Interviewer: Which surface of the target does this nanobody cover?

Designer: It lies across a helical stretch of Prp, a ribosomal processing cysteine protease from Eubacteriales, and the strand beside it. Both the structures and the binding outcomes we discuss are computed predictions, not measurements.

Interviewer: The target sequence is MIRVTIMQDSLGEPVGFVTEGHAEYAEAGRDIICAAVSVLVLNAVNSVEQFTEDGFQAEQEQESGKIRFHFTEEPSVSGRLLIRSMILGLEQIQEEYGTDYLRLQFEEV

The starting nanobody, numbered sequentially along its chain, is QVQLQESGGGLVQAGGSLRLSCAASGTPIFLLIMGWYRQAPGKERELVAGILDVAHTDYADSVKSRFTISRDNAKNTVYLQMNSLKPEDTAVYYCAALRVGGLRFDYWGQGTQVTVSS

Co-folded model of the target and the binder:
Amino acid sequence: MIRVTIMQDSLGEPVGFVTEGHAEYAEAGRDIICAAVSVLVLNAVNSVEQFTEDGFQAEQEQESGKIRFHFTEEPSVSGRLLIRSMILGLEQIQEEYGTDYLRLQFEEV
Amino acid sequence: QVQLQESGGGLVQAGGSLRLSCAASGTPIFLLIMGWYRQAPGKERELVAGILDVAHTDYADSVKSRFTISRDNAKNTVYLQMNSLKPEDTAVYYCAALRVGGLRFDYWGQGTQVTVSS
């Protein structure tokens, strides 16, 4: 099971996220879901870097594979939109396949 | 900008082993799809191995079971372990990368020569 935690500000705007859990299961359905989640998350980070001037930090823990992302300053409209686009895709995966494979949760910071 | 630097090429006897390294700078490699290409004289460049992450690797049929691609995110480096080398593996080997979500490999190293003698 993959867990994605979205950190939100007091206005409900996304300011960061953490992905955790590992796709080492050999089951065919799980492999597809893990690949889709990885592409959505990594494309969002790359898109913030490529298409905005927003400051951010992104890192992956060596052993766990956990990914941490956060804006280091007030994100632009475009940066927020790119993260909301990621969230839309993740919500659709969770809705289609259930929370046994992907659990999206939100936390205020 | 992403920059790639290969190392580890050289001359080796048939049946021998060699390990290529590709050090990346400008972005963490976990944001990249990385691969190794090779080109022998007079031939088209071909994909040898690619890696998205530890669970998703791919290999050309001609090198399957003999070559292993891996990465070390802490060193920002990708490796190609080449075992049971054959004279037909002689080529210039290129490290290549694209950003996840991108369309094609846009970042290339300068290449490293591998020569396998019989």

What holds them together?

Designer: In the model, binder Phe30 in CDR1 lies between the target's helix and strand, while Leu31 and CDR3's Arg99 and Val100 meet the helix around target Asn46.

Interviewer: What does histidine 56 to glutamine do in CDR2?

Designer: It is predicted to be neutral. Histidine rests against target Ala35, whereas glutamine only grazes that area, suggesting the ring contributes little. The parent sequence stays.

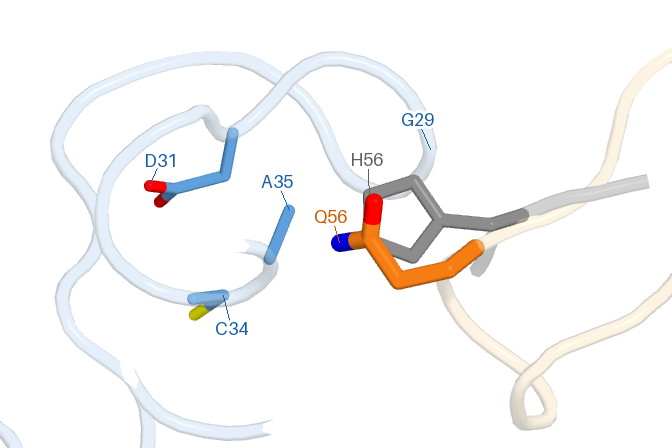
Histidine 56 to glutamine near target Cys34 and Ala35, with the old side chain gray, the new one orange and target residues blue. Only one of the repeated predictions is pictured each time, with dashes for its possible hydrogen bonds; only those that persist from model to model count as bonds in the text.

Interviewer: How about leucine 31 to isoleucine with aspartate 58 to serine?

Designer: That mutant comes out behind in the prediction. Isoleucine keeps leucine's contact with target Val45 and backbone hydrogen bond to Asn46, but binder Phe30 loses target Ile67. Binder position 58 makes no lasting contact either way, and neither mutation can be blamed alone.

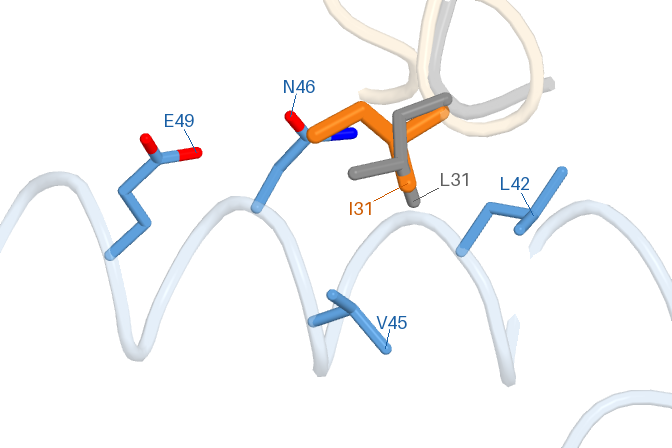
Leucine 31 to isoleucine beside target Val45 and Asn46.

Interviewer: And phenylalanine 30 to glutamine with arginine 99 to isoleucine?

Designer: It underperforms badly in silico, with no reliable binding arrangement. Phe30 had nestled among target Leu42, Ile67 and strand residues Ala58 to Gln60. Arg99 had a hydrogen bond to target Asn46 and a salt bridge to Glu49. Either loss could be responsible.

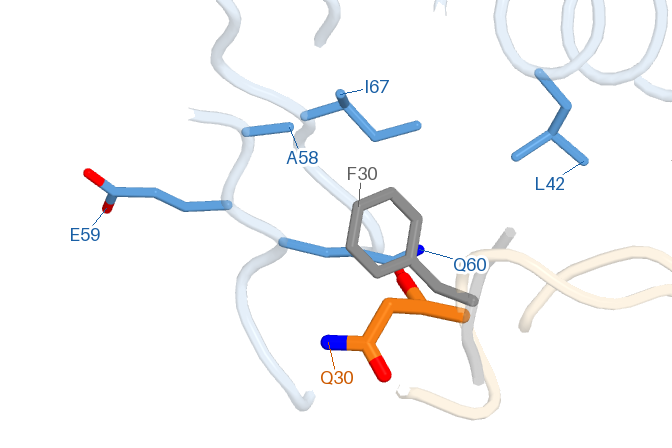
Phenylalanine 30 to glutamine among target Leu42, Ala58 and Ile67.

Interviewer: What about phenylalanine 30 to serine alone?

Designer: This is predicted to be strongly deleterious, again without a dependable placement. Small, polar serine presumably cannot cover the greasy patch at target Leu42 and Ile67.

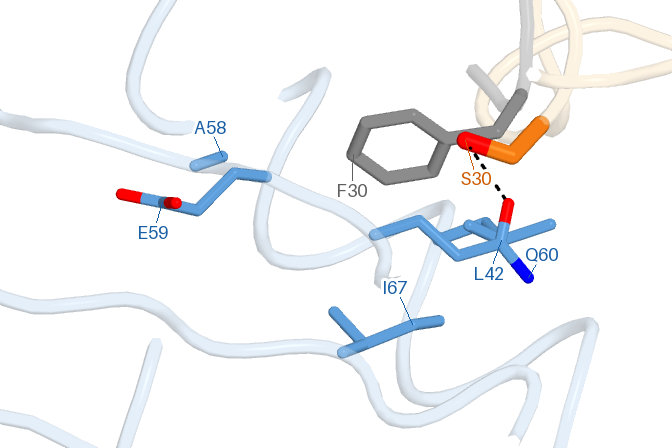
Phenylalanine 30 to serine near target Leu42 and Ile67.

Interviewer: Suppose we combine arginine 99 to lysine and glycine 101 to alanine?

Designer: The pair comes out far behind in the prediction, and the complex becomes uncertain. Lysine keeps the charge but lacks arginine's broad hydrogen-bonding group. Alanine could instead crowd or stiffen CDR3 where glycine skims target Asn43. Their effects cannot be separated.

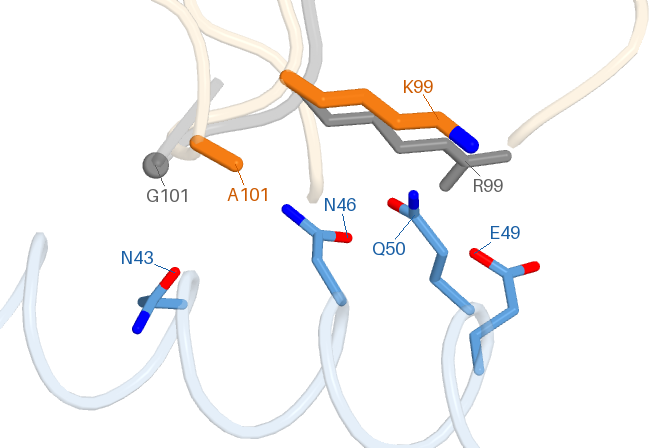
Arginine 99 to lysine and glycine 101 to alanine near target Asn43, Asn46 and Glu49.

Interviewer: What happens with alanine 55 to tryptophan?

Designer: In silico, the mutant is level with the parent sequence. Alanine hardly reaches target Ala23, while tryptophan meets His22 and Ala28 and makes a backbone hydrogen bond with Gly29. Those additions bring no predicted advantage, so alanine stays.

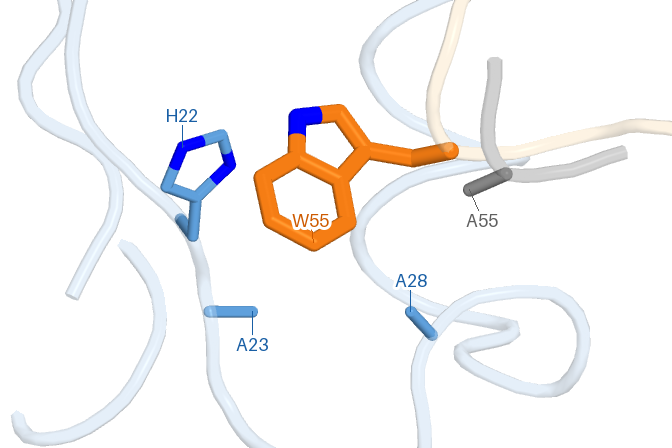
Alanine 55 to tryptophan near target His22, Ala23 and Ala28.

Interviewer: And methionine 34 to valine, in CDR1?

Designer: It outperforms in silico and becomes the parent sequence. Neither side chain steadily touches the target. Binder Arg71 and Asn73 gain hydrogen bonds around target Gln60 and Gln62, but these also appear in a neutral mutant, so contacts don't explain the gain. Valine may alter the loop's internal support.

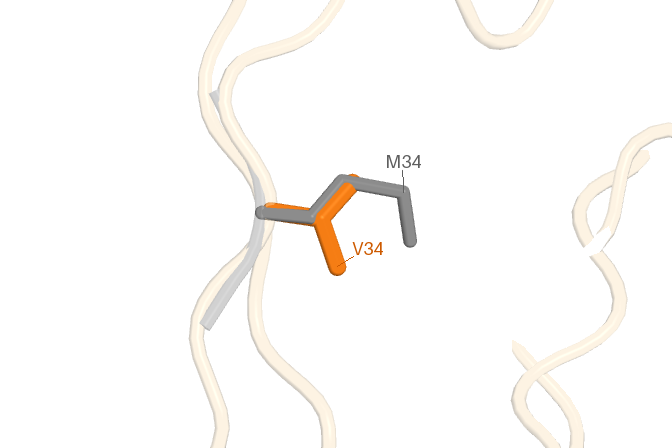
Methionine 34 to valine, with no target residue close enough to draw.

Interviewer: What about leucine 98 to alanine?

Designer: The mutation is predicted to be deleterious. Neither residue holds a target contact, so the interface offers no clear explanation. Leucine may brace CDR3 just before Arg99.

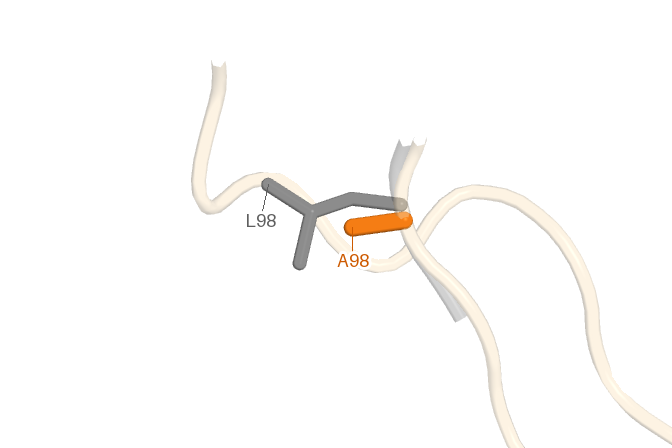
Leucine 98 to alanine, with no target residue close enough to draw.

Interviewer: Does histidine 56 to glutamine behave differently with Val34 present?

Designer: No, it makes no real difference in the prediction. Histidine's contacts with target Cys34 and Ala35 give way to glancing ones with Asp31 and Ala35. We keep histidine.

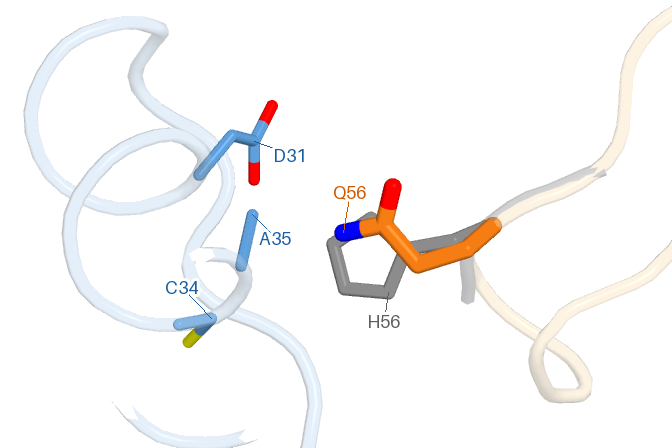
Histidine 56 to glutamine near target Asp31, Cys34 and Ala35.

Interviewer: How does leucine 31 to glycine fare?

Designer: It underperforms severely in silico, leaving no trustworthy complex. Glycine removes the side chain against target Val45, and its flexibility may unsettle the backbone hydrogen bond to Asn46.

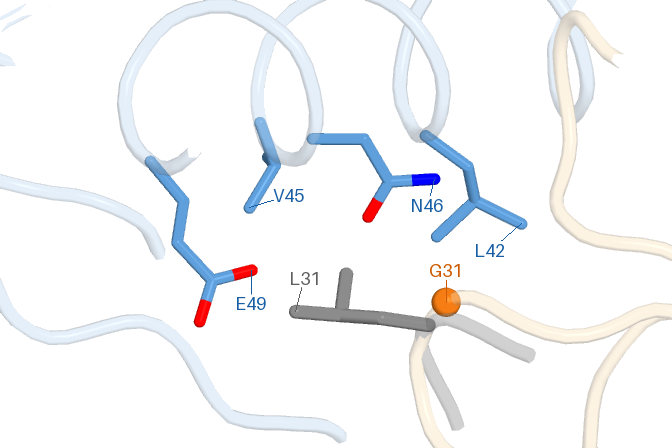
Leucine 31 to glycine beside target Val45 and Asn46.

Interviewer: And phenylalanine 30 to methionine?

Designer: This mutant comes out behind in the prediction, though less drastically than serine did. Methionine keeps the strand contacts and reaches target Ile67, but loses Leu42. A flexible hydrophobic chain seems only a partial substitute for the ring.

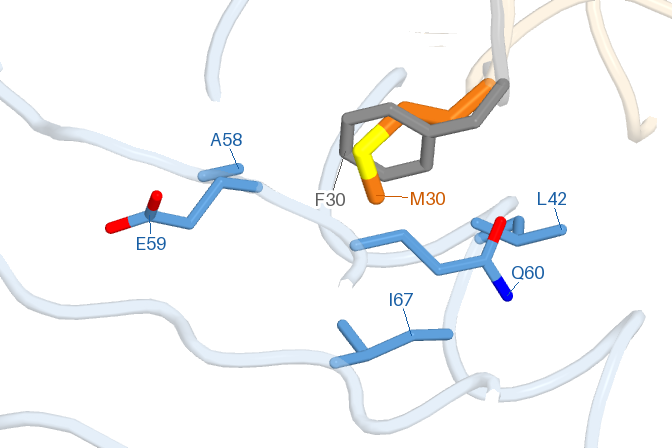
Phenylalanine 30 to methionine among target Leu42, Ala58 and Ile67.

Interviewer: What about proline 28 to arginine with leucine 31 to isoleucine?

Designer: Together they are predicted to be beneficial, and both enter the parent sequence. Proline had no stable contact, whereas arginine lies against target Ala58 and hydrogen-bonds to its backbone. Isoleucine adds side-chain contact with target Asn46, and binder Phe30 regains Ile67. This mutant alone cannot apportion the credit.

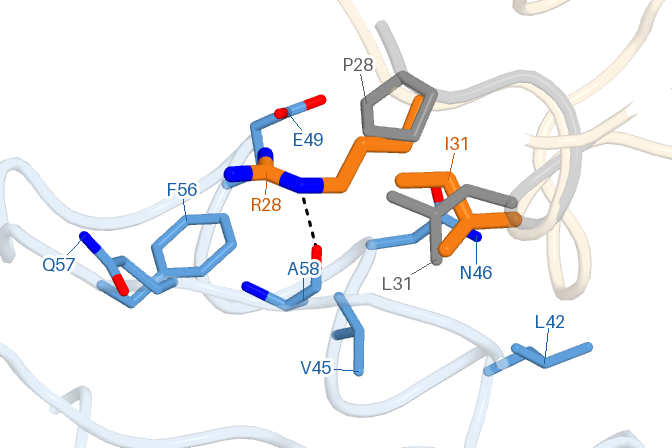
Proline 28 to arginine and leucine 31 to isoleucine near target Val45, Asn46 and Ala58.

Interviewer: On that parent sequence, what does histidine 56 to glutamine do?

Designer: It is predicted to be neutral again and is not kept. Here histidine has no persistent contact, while glutamine hydrogen-bonds to target Ser38. The bond may merely replace one with water.

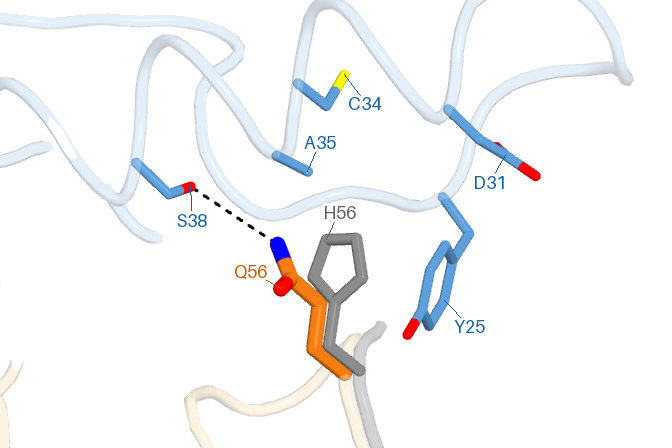
Histidine 56 to glutamine near target Ala35 and Ser38.

Interviewer: And arginine 28 to isoleucine with arginine 99 to leucine?

Designer: That comes out far behind in the prediction, with no convincing docked structure. These hydrocarbon side chains cannot reproduce Arg28's bond to target Ala58 or Arg99's polar links to Asn46, Glu49 and Gln50. Every mutant lacking Arg99 so far has fared badly, but each carried another mutation.

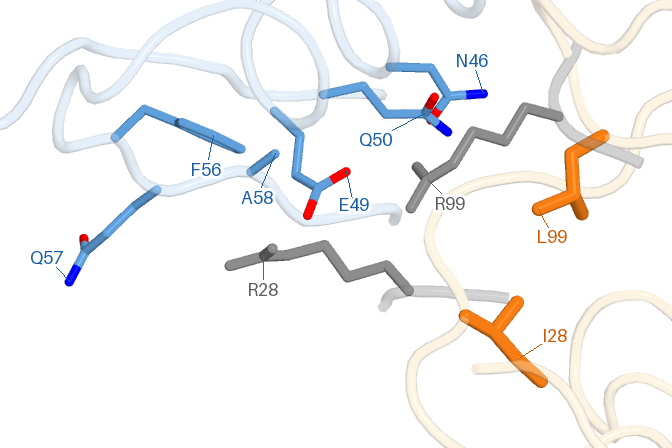
Arginine 28 to isoleucine and arginine 99 to leucine near target Asn46, Glu49 and Ala58.

Interviewer: What if we revert isoleucine 31 to leucine?

Designer: The two tie in silico, and isoleucine stays. Leucine still touches target Val45 and bonds to Asn46 through its backbone, while binder Arg28 trades target Ala58 for a salt bridge with Glu59. This suggests that Arg28 drove the earlier gain.

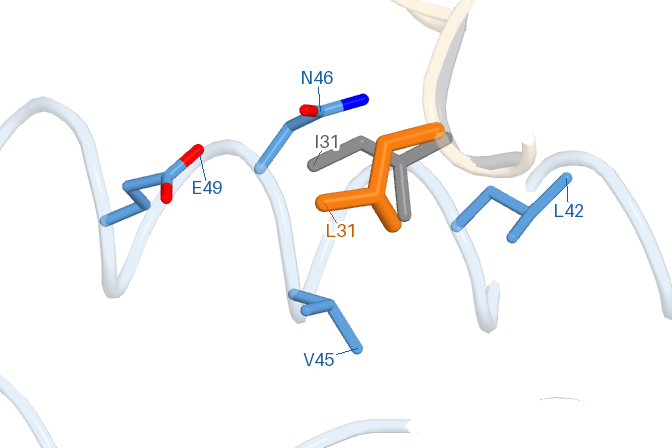
Isoleucine 31 to leucine beside target Val45 and Asn46.

Interviewer: How about threonine 27 to leucine with isoleucine 31 to histidine?

Designer: The combination is predicted to be highly deleterious, and the binder's placement is unresolved. Leucine cannot make threonine's hydrogen bond to target Glu49, and polar histidine may fit poorly against Val45. Either could be the cause.

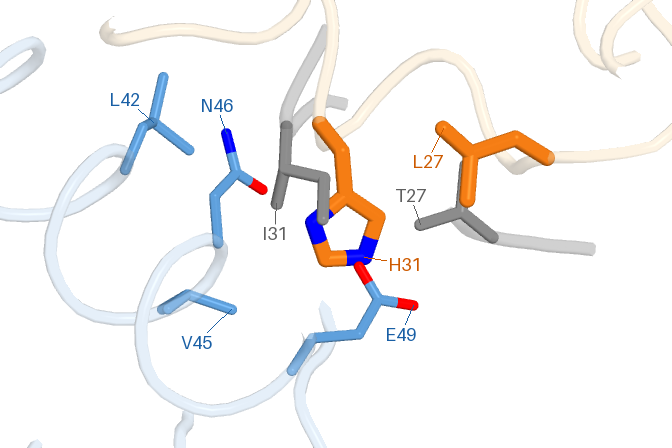
Threonine 27 to leucine and isoleucine 31 to histidine near target Val45, Asn46 and Glu49.

Interviewer: What does leucine 52 to tryptophan do in CDR2?

Designer: It comes out ahead in the prediction and is carried forward. Leucine only brushed target Leu42, but tryptophan spreads across Ala35, Ser38 and Val39. Its broad ring probably suits these small helix side chains. Neighbouring binder Asp53 also gains hydrogen bonds to target Ser38 and Gln60.

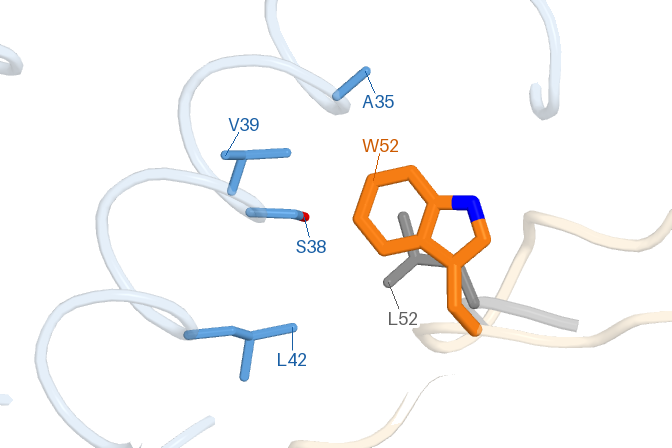
Leucine 52 to tryptophan beside target Ala35, Ser38, Val39 and Leu42.

Interviewer: And valine 100 to leucine?

Designer: The mutant underperforms by a wide margin in silico. Leucine still touches target Val39 and Leu42, but the backbone hydrogen bond to Asn46 disappears. The longer side chain may push CDR3 out of position.

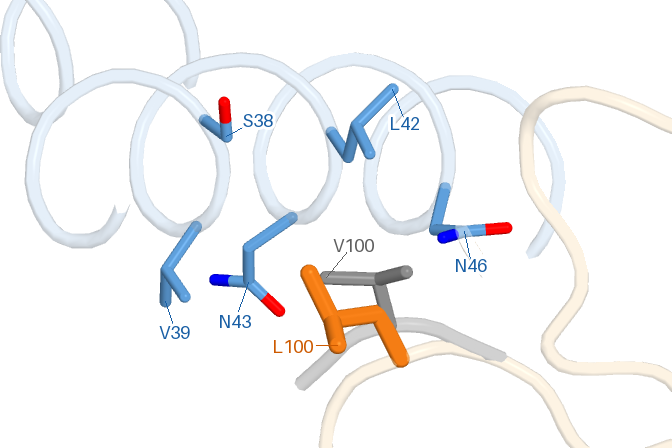
Valine 100 to leucine near target Val39, Leu42 and Asn46.

Interviewer: Which design is best overall?

Designer: The one carrying Arg28, Ile31, Val34 and Trp52. It comes out far ahead of the start in the prediction, with a confidently modelled interface.

Its sequence is QVQLQESGGGLVQAGGSLRLSCAASGTRIFILIVGWYRQAPGKERELVAGIWDVAHTDYADSVKSRFTISRDNAKNTVYLQMNSLKPEDTAVYYCAALRVGGLRFDYWGQGTQVTVSS

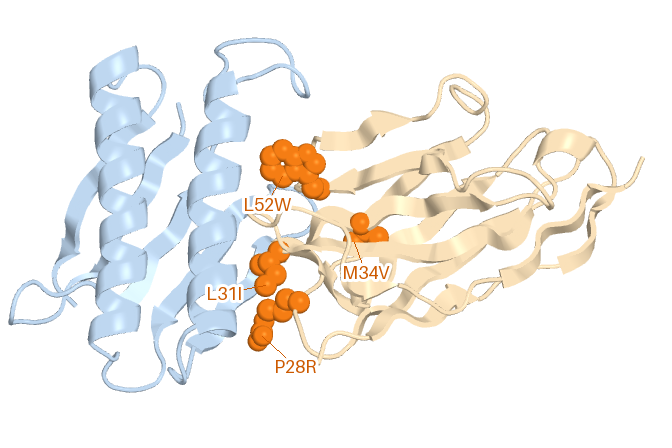
The final complex, with the target pale blue, the binder pale orange and side chains that differ from the start as orange spheres.

Interviewer: So what does this target want from a binder?

Designer: The predictions favor phenylalanine at binder position 30, between target Leu42 and the strand, and leucine or isoleucine at 31 against Val45. They favor compact valine at 100, with the backbones of both 31 and 100 bonding to target Asn46. Tryptophan at 52 covers the helix, and arginine at 28 reaches the strand. Arg99 looks worth keeping opposite target Glu49, although it was never changed alone. Away from the interface, binder Val34 and Leu98 are preferred.

The predictions disfavor shrinking positions 30, 31 or 98 and lengthening 100, while the new contacts made from 55 and 56 bring no expected gain.